# Fitting a minibinder to a SOUL heme-binding protein

The binder covers a helix and neighbouring loops on its target, a SOUL heme-binding family protein from flowering plants. This surface mixes aromatic side chains, charged groups and exposed backbone. Every structure and effect on binding here comes from computer prediction, not measurement.

Target sequence: MGQMKKFGFVLLVLSASVVEQIEGKGYEKPLNCGHLECAPYTLIHSQPEFEIRSYSKATWVATTPISSPSYTYAVSIGFKILFAYIRGNNDAAVKMNMTAPVLVNIHPRTGHLQNSTYVVHFYMPQKFQRNPPLSAEAQPVELPQHKYAAVRRFGGFMDDSNISVQLSALKKSLKGTGRDKSSASNQHSGRALPYSAAGYNSPFEHENRVNEVMLWFD

Starting binder, 68 residues: VNIDKIDYENIDDWQRSAGNPGAAEIDEYTIFAEYYKDKELGEEFIKITATDKAGNKSEKTIKVKKPQ

Structure prediction before any mutation:
């Protein structure tokens, strides 16, 4: 009888302490999210090397898969398609505000193939979440497909080299946490596994740029 | 389109873009900006393309300013 009461009291105290320790932690909100709608998430865990986030299920607009030898080429093509879509190239001829991040899902190719496959996404503004306009070149999709993301932030302009470096650093940081065994990126077949890259800045914001690489898991 | 008259460095709408590329609509034209790196020297550039309603295009390239 008394131990159950003590156990309940300890749980309440621990819950309050966890909330206070999480508050004010984590990566700073990107400056552009002060005036752009940004994809919402709940922060689960934070440390300097990475965060664990649970992104809210929501509608995004996606390109069809883009085969490309490089991230830079693929994101340029996909961005143009999605920008045209938000500027009225859709079945309702409606214009929508830009959002952040630009999220790119990447399926690396291995073996004799030279190209990776990229799918570029814009987050749909809240006003259009329920009834997104349709397009032949850009399709509404629901994301995320996984409960959690491990997210590593870095600066500069993204290219294949720095994305690779940061993805490797993220994977290394997840070793010994138990997350490296459940990640889709931990396949042992010798195949490169899918991951995401996210960008928050225009090309004219040369300093203090915010980019992220993500590994998804359940 | 007279791309030299566009103050592309001070367009507030550039903040509507992310992930290296960028775009804006200004009056009668659409502007795209694309990042690339010169393989030979490793220098970084932004190519700016302005397109009017008739489809006429102008281009300009600027150098990315390196942080200290």
């Amino acid at each position: 009888m008394g131990q159950m009461k003590k156990f309940g009291f300890v749980l309440l105290v621990l819950s309050a302490s966890v909330v206070e320790q999480i508050e004010g932690k984590g990566y700073e909100k990107p400056l552009n999210c002060g005036h752009l709608e940004c994809a919402p998430y709940t922060l689960i865990h934070s440390q300097p090397e990475f965060e664990i986030r649970s992104y809210s299920k929501a509608t995004w607009v996606a390109t069809t898969p883009i085969s490309s030898p490089s991230y830079t080429y693929a994101v340029s093509i996909g961005f143009k398609i999605l920008f045209a879509y938000i500027r009225g190239n859709n079945d309702a001829a409606v214009k929508m505000n830009m959002t952040a991040p630009v999220l790119v899902n990447i399926h690396p190719r291995t073996g004799h193939l030279q190209n990776s496959t990229y799918v570029v996404h814009f987050y749909m503004p809240q006003k259009f979440q329920r009834n997104p306009p349709l397009s032949a070149e850009a399709q509404p999709v629901e994301l995320p497909q996984h409960k959690y993301a491990a997210v590593r932030r870095f600066g500069g302009f993204m290219d294949d080299s720095n994305i690779s470096v940061q993805l490797s650093a993220l994977k290394k940081s997840l070793k010994g946490t138990g997350r490296d065994k459940s990640s889709a990126s931990n396949q042992h077949s010798g195949r490169a596994l899918p991951y995401s890259a996210a960008g928050y800045n225009s090309p004219f914001e040369h300093e203090n740029r915010v980019n992220e690489v993500m590994l998804w898991f359940d | 389109v007279n791309i030299d008259k566009i103050d592309y460095e001070n367009i507030d709408d550039w903040q509507r873009s992310a992930g290296n590329p960028g775009a804006a609509e200004i009056d009668e034209y659409t502007i795209f900006a694309e990042y690339y790196k010169d393989k030979e020297l490793g220098e970084e550039f932004i190519k700016i393309t302005a397109t009017d309603k008739a489809g006429n295009k102008s281009e300009k390239t600027i150098k990315v300013k390196k942080p200290q």

Each variant is built on and compared with the template, the best design so far. Mutated residues always belong to the binder, and the partners they touch belong to the target.

## Variant 1

Problem: Pro21 rests on Val75 and Phe79, Ala23 on Phe79 and Phe83, and Glu34 bonds to Ser76 and Lys80. Does Pro21→Asp + Ala23→Met + Glu34→Lys compromise binding?

Solution: Yes, predicted binding is compromised. Asp21 trades hydrophobic packing for a hydrogen bond to Ser76, Met23 adds Lys80, and Lys34 loses the salt bridge. Like charges near Lys80 may contribute.

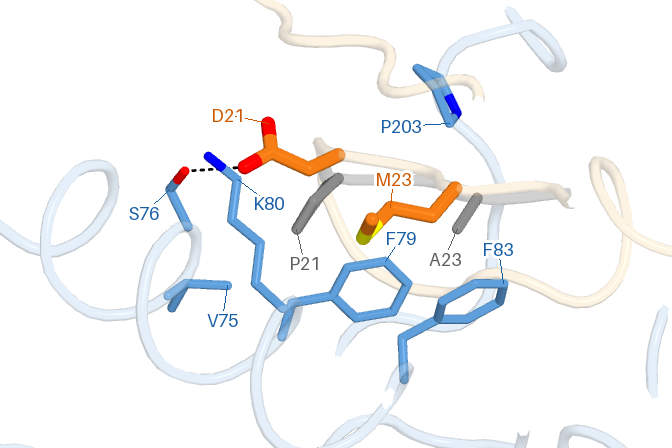
Pro21→Asp and Ala23→Met near Ser76, Phe79 and Phe83, with old side chains gray, new ones orange and target residues blue. Dashes in these pictures mark polar contacts in a single prediction; some don't hold up in repeat predictions, and the text doesn't count them.

## Variant 2

Problem: Gly22 grazes Phe79 and Pro203, Tyr35 and Val64 touch Phe157, and Pro67 touches Glu207. How does Gly22→Pro + Tyr35→Ala + Val64→Pro + Pro67→Tyr rank?

Solution: Far below the template, with no reliable binding mode predicted. Proline may disrupt the strand at 22, while alanine removes an aromatic partner for Phe157.

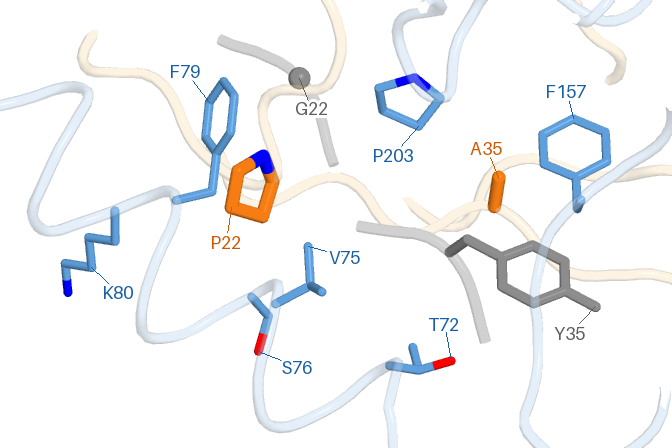
Tyr35→Ala and Gly22→Pro near Phe79, Phe157 and Pro203.

## Variant 3

Problem: Asn2 lacks steady contacts, Asn20 hydrogen-bonds to Arg209 and Met158's backbone, Pro21 meets Val75 and Phe79, and Tyr35 meets Phe157. Does Asn2→Asp + Asn20→Asp + Pro21→Val + Tyr35→Trp damage the interface?

Solution: No, predicted binding benefits, and this becomes the template. Asp20 gains a salt bridge to Arg209 and a backbone bond to Asn201, Val21 keeps both partners, and Trp35 adds Asp159. Charge pairing and a broader ring plausibly help.

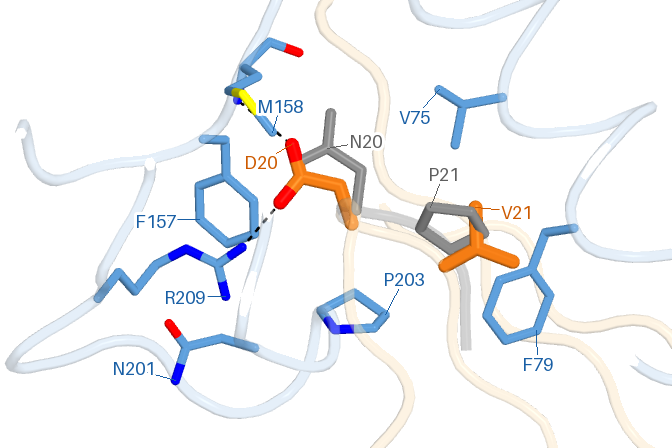
Asn20→Asp and Pro21→Val near Val75, Phe79 and Arg209.

## Variant 4

Problem: Ala23 and Phe32 both pack against Phe79 and Phe83, and Ala24 brushes Phe83. Does Ala23→Glu + Ala24→Gly + Phe32→Glu lose or gain affinity?

Solution: It loses heavily in predicted affinity, and its placement is uncertain. Two carboxylates probably suit this aromatic patch poorly.

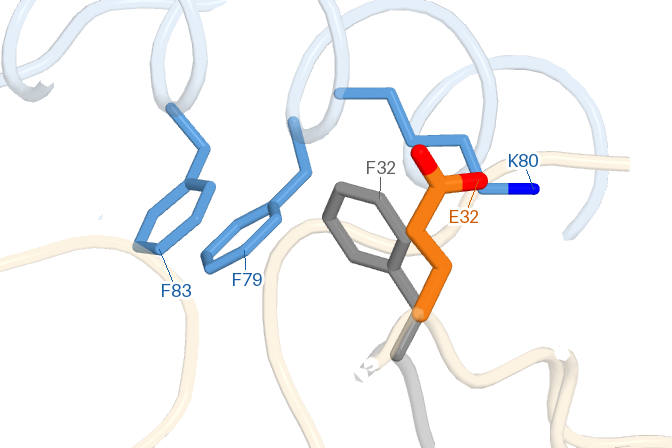
Phe32→Glu, overlaid on the template's pose, beside Phe79, Lys80 and Phe83.

## Variant 5

Problem: Arg16 touches His35 and Leu36; Phe32 covers Phe79, Lys80 and Phe83; Trp35 meets Phe157 and Asp159. Should Arg16→Leu + Phe32→Ser + Trp35→Tyr enter affinity maturation?

Solution: No, it seems to undermine predicted binding severely. Leu16 shifts to Met98, Tyr35 keeps only Phe157, and Ser32 merely grazes Lys80. Uncovering the helix's phenylalanines is a likely cost.

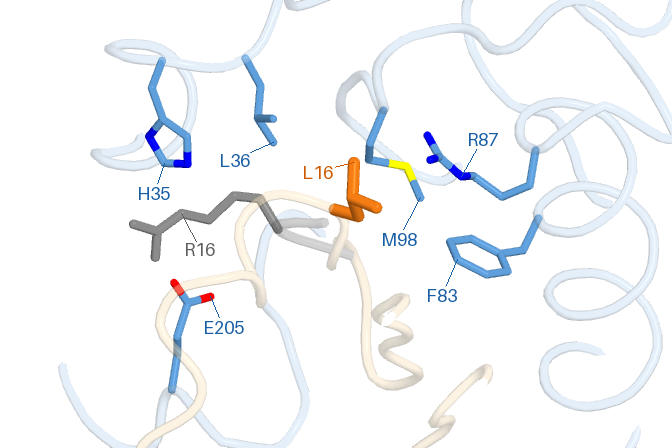
Arg16→Leu near His35, Leu36 and Met98.

## Variant 6

Problem: Val21 and Phe32 share Phe79, while Glu44 skims Phe157 and Val64 skims His206. Is Val21→Ala + Phe32→Tyr + Glu44→Pro + Val64→Tyr a downgrade?

Solution: Yes, a predicted downgrade. Tyr64 packs against Phe157 and His206, but Ala21 loses Val75, Tyr32 loses Phe79, and Pro44 has no steady partner. Thinner helix packing may outweigh the gain.

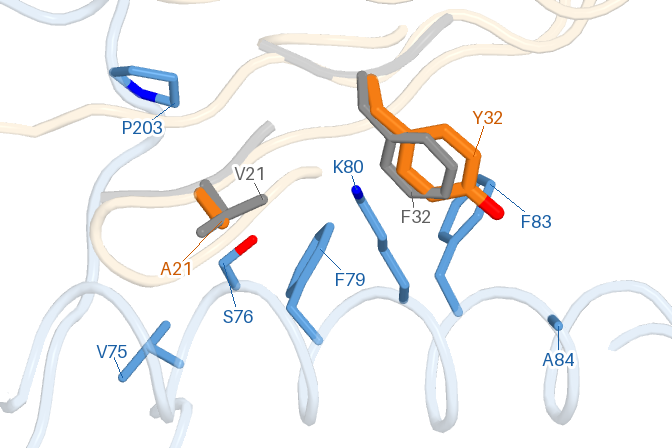
Phe32→Tyr and Val21→Ala near Val75, Phe79 and Phe83.

## Variant 7

Problem: Ser17 pairs with Ser202 through the backbone, Ala23 meets Phe79 and Phe83, and Ile46 meets Pro203 and Phe204. Does Ser17→Phe + Ala23→Met + Ile46→Phe compromise binding?

Solution: Yes, severely, by prediction. Phe17 swaps its backbone bond for Phe79 and Pro203, Met23 adds Lys80, and Phe46 keeps its partners. The binder's Phe32 loses both phenylalanines and its Glu34 loses the salt bridge, suggesting that added bulk displaces them.

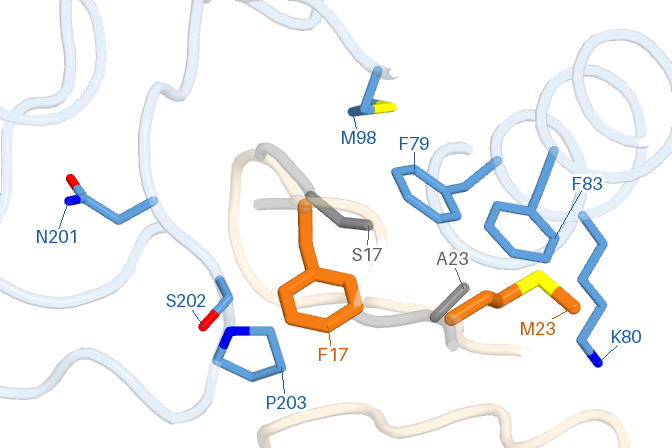
Ser17→Phe and Ala23→Met near Phe79, Phe83 and Pro203.

## Variant 8

Problem: Gln15 touches Phe83, Ala18 sits against Val102 and Tyr200, Glu34 bonds to Ser76 and Lys80, and Lys66 lacks steady contacts. Where does Gln15→Asn + Ala18→Phe + Glu34→Asp + Lys66→Leu rank?

Solution: Far below the template in predicted binding, without a dependable pose. Phe18 may not fit, and the shorter Asp34 may miss its partners.

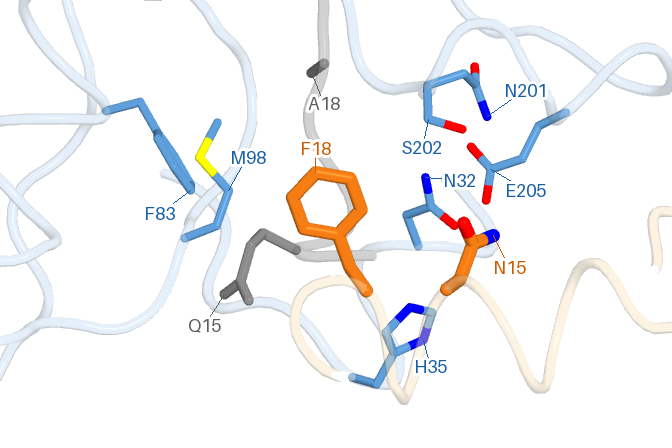
Ala18→Phe and Gln15→Asn, overlaid on the template's pose, near Phe83, Met98 and Asn201.

## Variant 9

Problem: Ser17 bonds to Ser202, Gly22 grazes Phe79 and Pro203, Lys37 brushes Asp159, and Ile46 meets Pro203 and Phe204. Does Ser17→Arg + Gly22→Trp + Lys37→Glu + Ile46→Val damage the interface?

Solution: Yes, predicted binding suffers greatly, and no convincing complex emerges. Arginine and tryptophan probably crowd the target's loop.

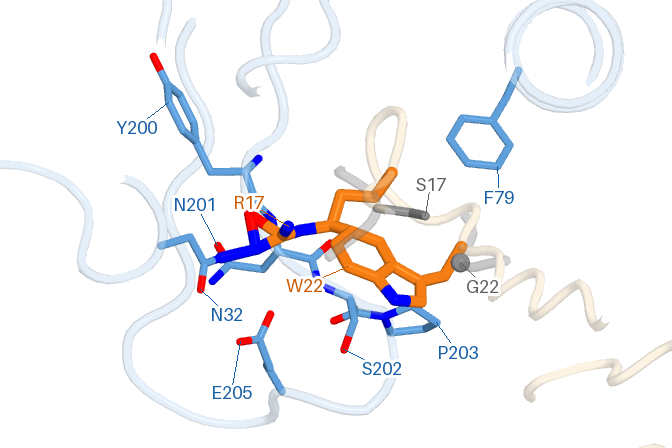
Ser17→Arg and Gly22→Trp near Phe79, Ser202 and Pro203.

## Variant 10

Problem: Arg16 touches His35 and Leu36, Gly19 lies near Gly199 and Asn201, and Ala33 meets Phe204. Does Arg16→Asp + Gly19→Pro + Ala33→Pro lose or gain affinity?

Solution: Predicted affinity drops sharply, leaving the pose unresolved. Proline lacks a backbone NH and may distort both the loop at 19 and the strand at 33.

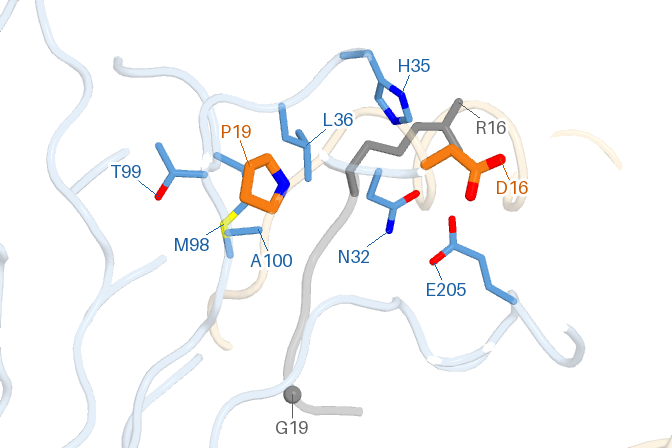
Gly19→Pro and Arg16→Asp, overlaid on the template's pose, near His35, Leu36 and Met98.

## Variant 11

Problem: Gly19 lightly touches Val75, Val102 and Met158, while Glu25 and Glu34 form salt bridges with Arg87 and Lys80, respectively. Should Gly19→Met + Glu25→Gln + Glu34→Val go forward?

Solution: No, predicted binding is much weaker. Met19 packs among Tyr71, Val75, Val102 and Met158, but both salt bridges vanish. Their loss may dominate, or methionine may strain the loop.

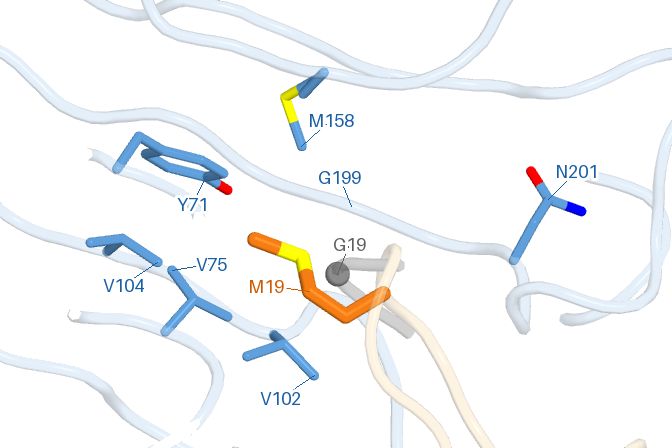
Gly19→Met among Tyr71, Val75, Val102 and Met158.

## Variant 12

Problem: Tyr8 meets Phe204, Ile11 has no steady partner, and Arg16 touches His35 and Leu36. Is Tyr8→Leu + Ile11→Leu + Arg16→Tyr a downgrade?

Solution: No, it is a predicted upgrade and the new template. Leu11 takes over Phe204 from position 8. Tyr16 packs against Phe83, Arg87 and Met98 and hydrogen-bonds to Arg87, plausibly strengthening the hold on the helix. The binder's Gly19 also gains a backbone bond to Gly199.

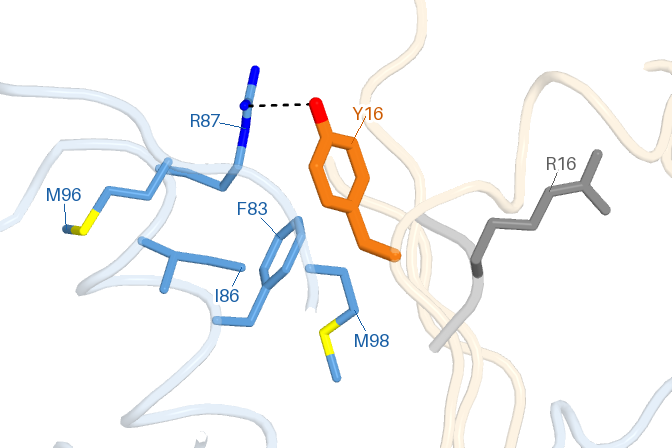
Arg16→Tyr near Phe83, Arg87 and Met98, with the old binder overlaid on the new pose.

## Variant 13

Problem: Asp13 lacks steady contacts, Gln15 skims Leu36 and Met98, and Gly22 skims Pro203. Does Asp13→Asn + Gln15→Pro + Gly22→Ala compromise binding?

Solution: No, predicted binding strengthens, making this the template. Ala22 packs against Pro203 and Phe204, perhaps filling a small gap, while Pro15 may stiffen its loop. The binder's Leu8, Glu9 and Tyr16 pick up Phe204, His206 and Ile86, respectively.

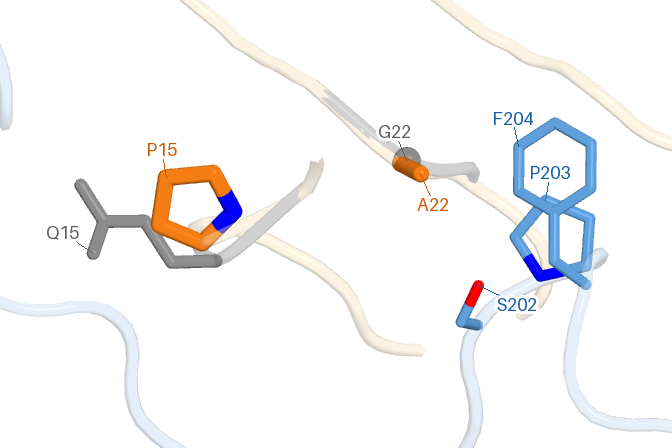
Gly22→Ala and Gln15→Pro, shown with Ser202, Pro203 and Phe204.

## Variant 14

Problem: Glu25 pairs with Arg87, Phe32 covers Phe79, Lys80 and Phe83, and Glu44 brushes Phe157. How does Glu25→Tyr + Phe32→Asn + Glu44→Arg rank?

Solution: Far below the template, with no trustworthy arrangement predicted. Removing a salt bridge and an aromatic ring together probably loosens the helix contact.

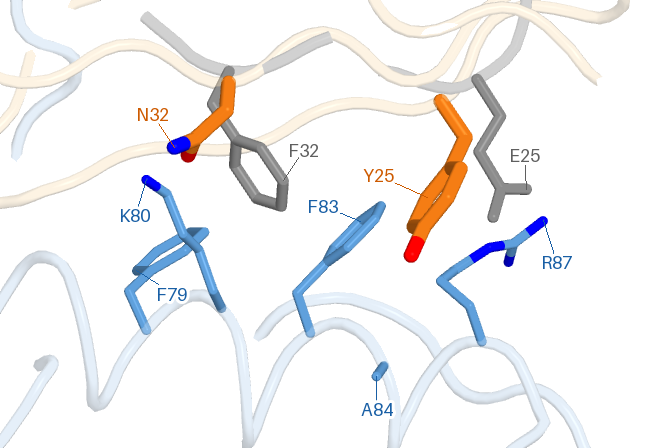
Glu25→Tyr and Phe32→Asn, overlaid on the template's pose, near Phe79, Phe83 and Arg87.

## Variant 15

Problem: Leu8 meets Phe204, Thr30 meets Phe83, and Phe32 spans Phe79, Lys80 and Phe83. Does Leu8→Arg + Thr30→Asn + Phe32→Tyr damage the interface?

Solution: Yes, predicted binding suffers. Arg8 keeps Phe204, but Asn30 only grazes Phe83 and the binder's Glu9 loses its bond to His206. Tyr32 again loses Phe79, suggesting that its hydroxyl shifts the ring.

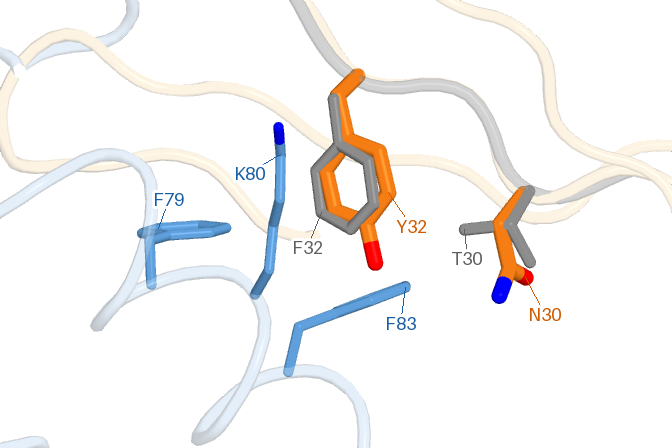
Phe32→Tyr and Thr30→Asn beside Phe79, Lys80 and Phe83.

## Variant 16

Problem: Tyr16 hydrogen-bonds to Arg87, Asp20 pairs with Arg209, and Ala22 meets Pro203 and Phe204. Does Tyr16→Phe + Asp20→Glu + Ala22→Ser lose or gain affinity?

Solution: It loses predicted affinity. Glu20 retains the salt bridge, but Phe16 cannot bond to Arg87, Ser22 trades Phe204 for a hydrogen bond to Ser202, and the binder's Trp35 loses Met158. Any of these losses could matter.

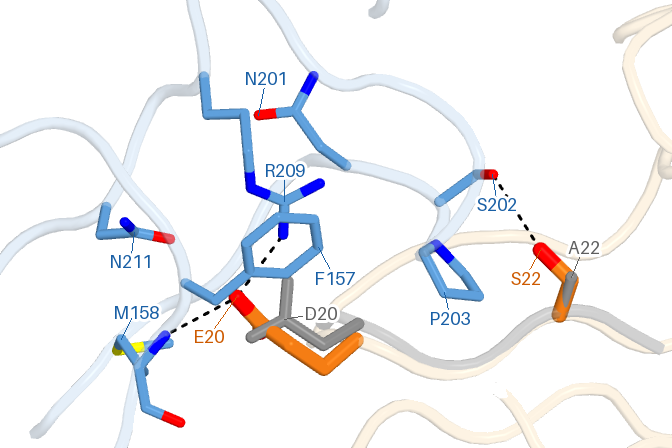
Asp20→Glu and Ala22→Ser near Ser202, Pro203 and Arg209.

## What the target wants

Variant 13, which also carries the mutations of variants 3 and 12, is the best design, with a confidently modelled interface and far better predicted binding than the start.

Final sequence: VDIDKIDLENLDNWPYSAGDVAAAEIDEYTIFAEWYKDKELGEEFIKITATDKAGNKSEKTIKVKKPQ

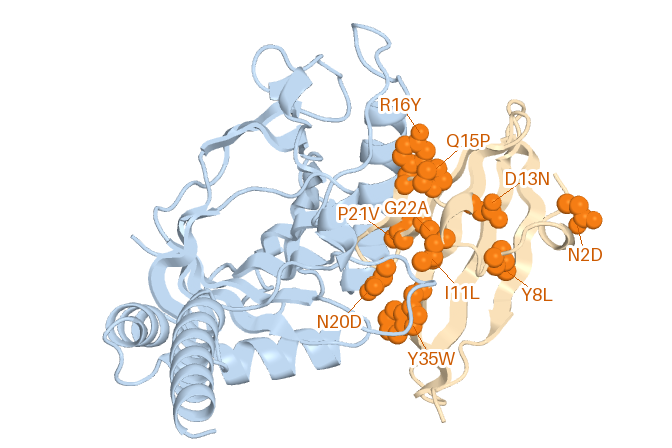
The final complex, with the target pale blue, the binder pale orange and side chains that differ from the start as orange spheres.

Mutations always come in groups, so individual roles are inferred. Against the target's helix, the predictions favor binder Phe32, Val21 and Ala23 over Phe79 and Phe83, Tyr16 and Glu25 at Arg87, and Glu34 at Ser76 and Lys80.

Against the target's loops, they favor binder Asp20 beside Arg209, Trp35 on Phe157, and Gly19 bonding backbone to backbone. Small Ser17, Ala18 and Ala22 lie close to the target, while Leu8, Leu11, Trp14, Ala33 and Ile46 surround its Phe204.

They disfavor polar replacements for the binder's Phe32, even tyrosine; bulk at 17–19, 22 or 23; proline at 19, 22 or 33; and loss of the glutamates at 25 and 34.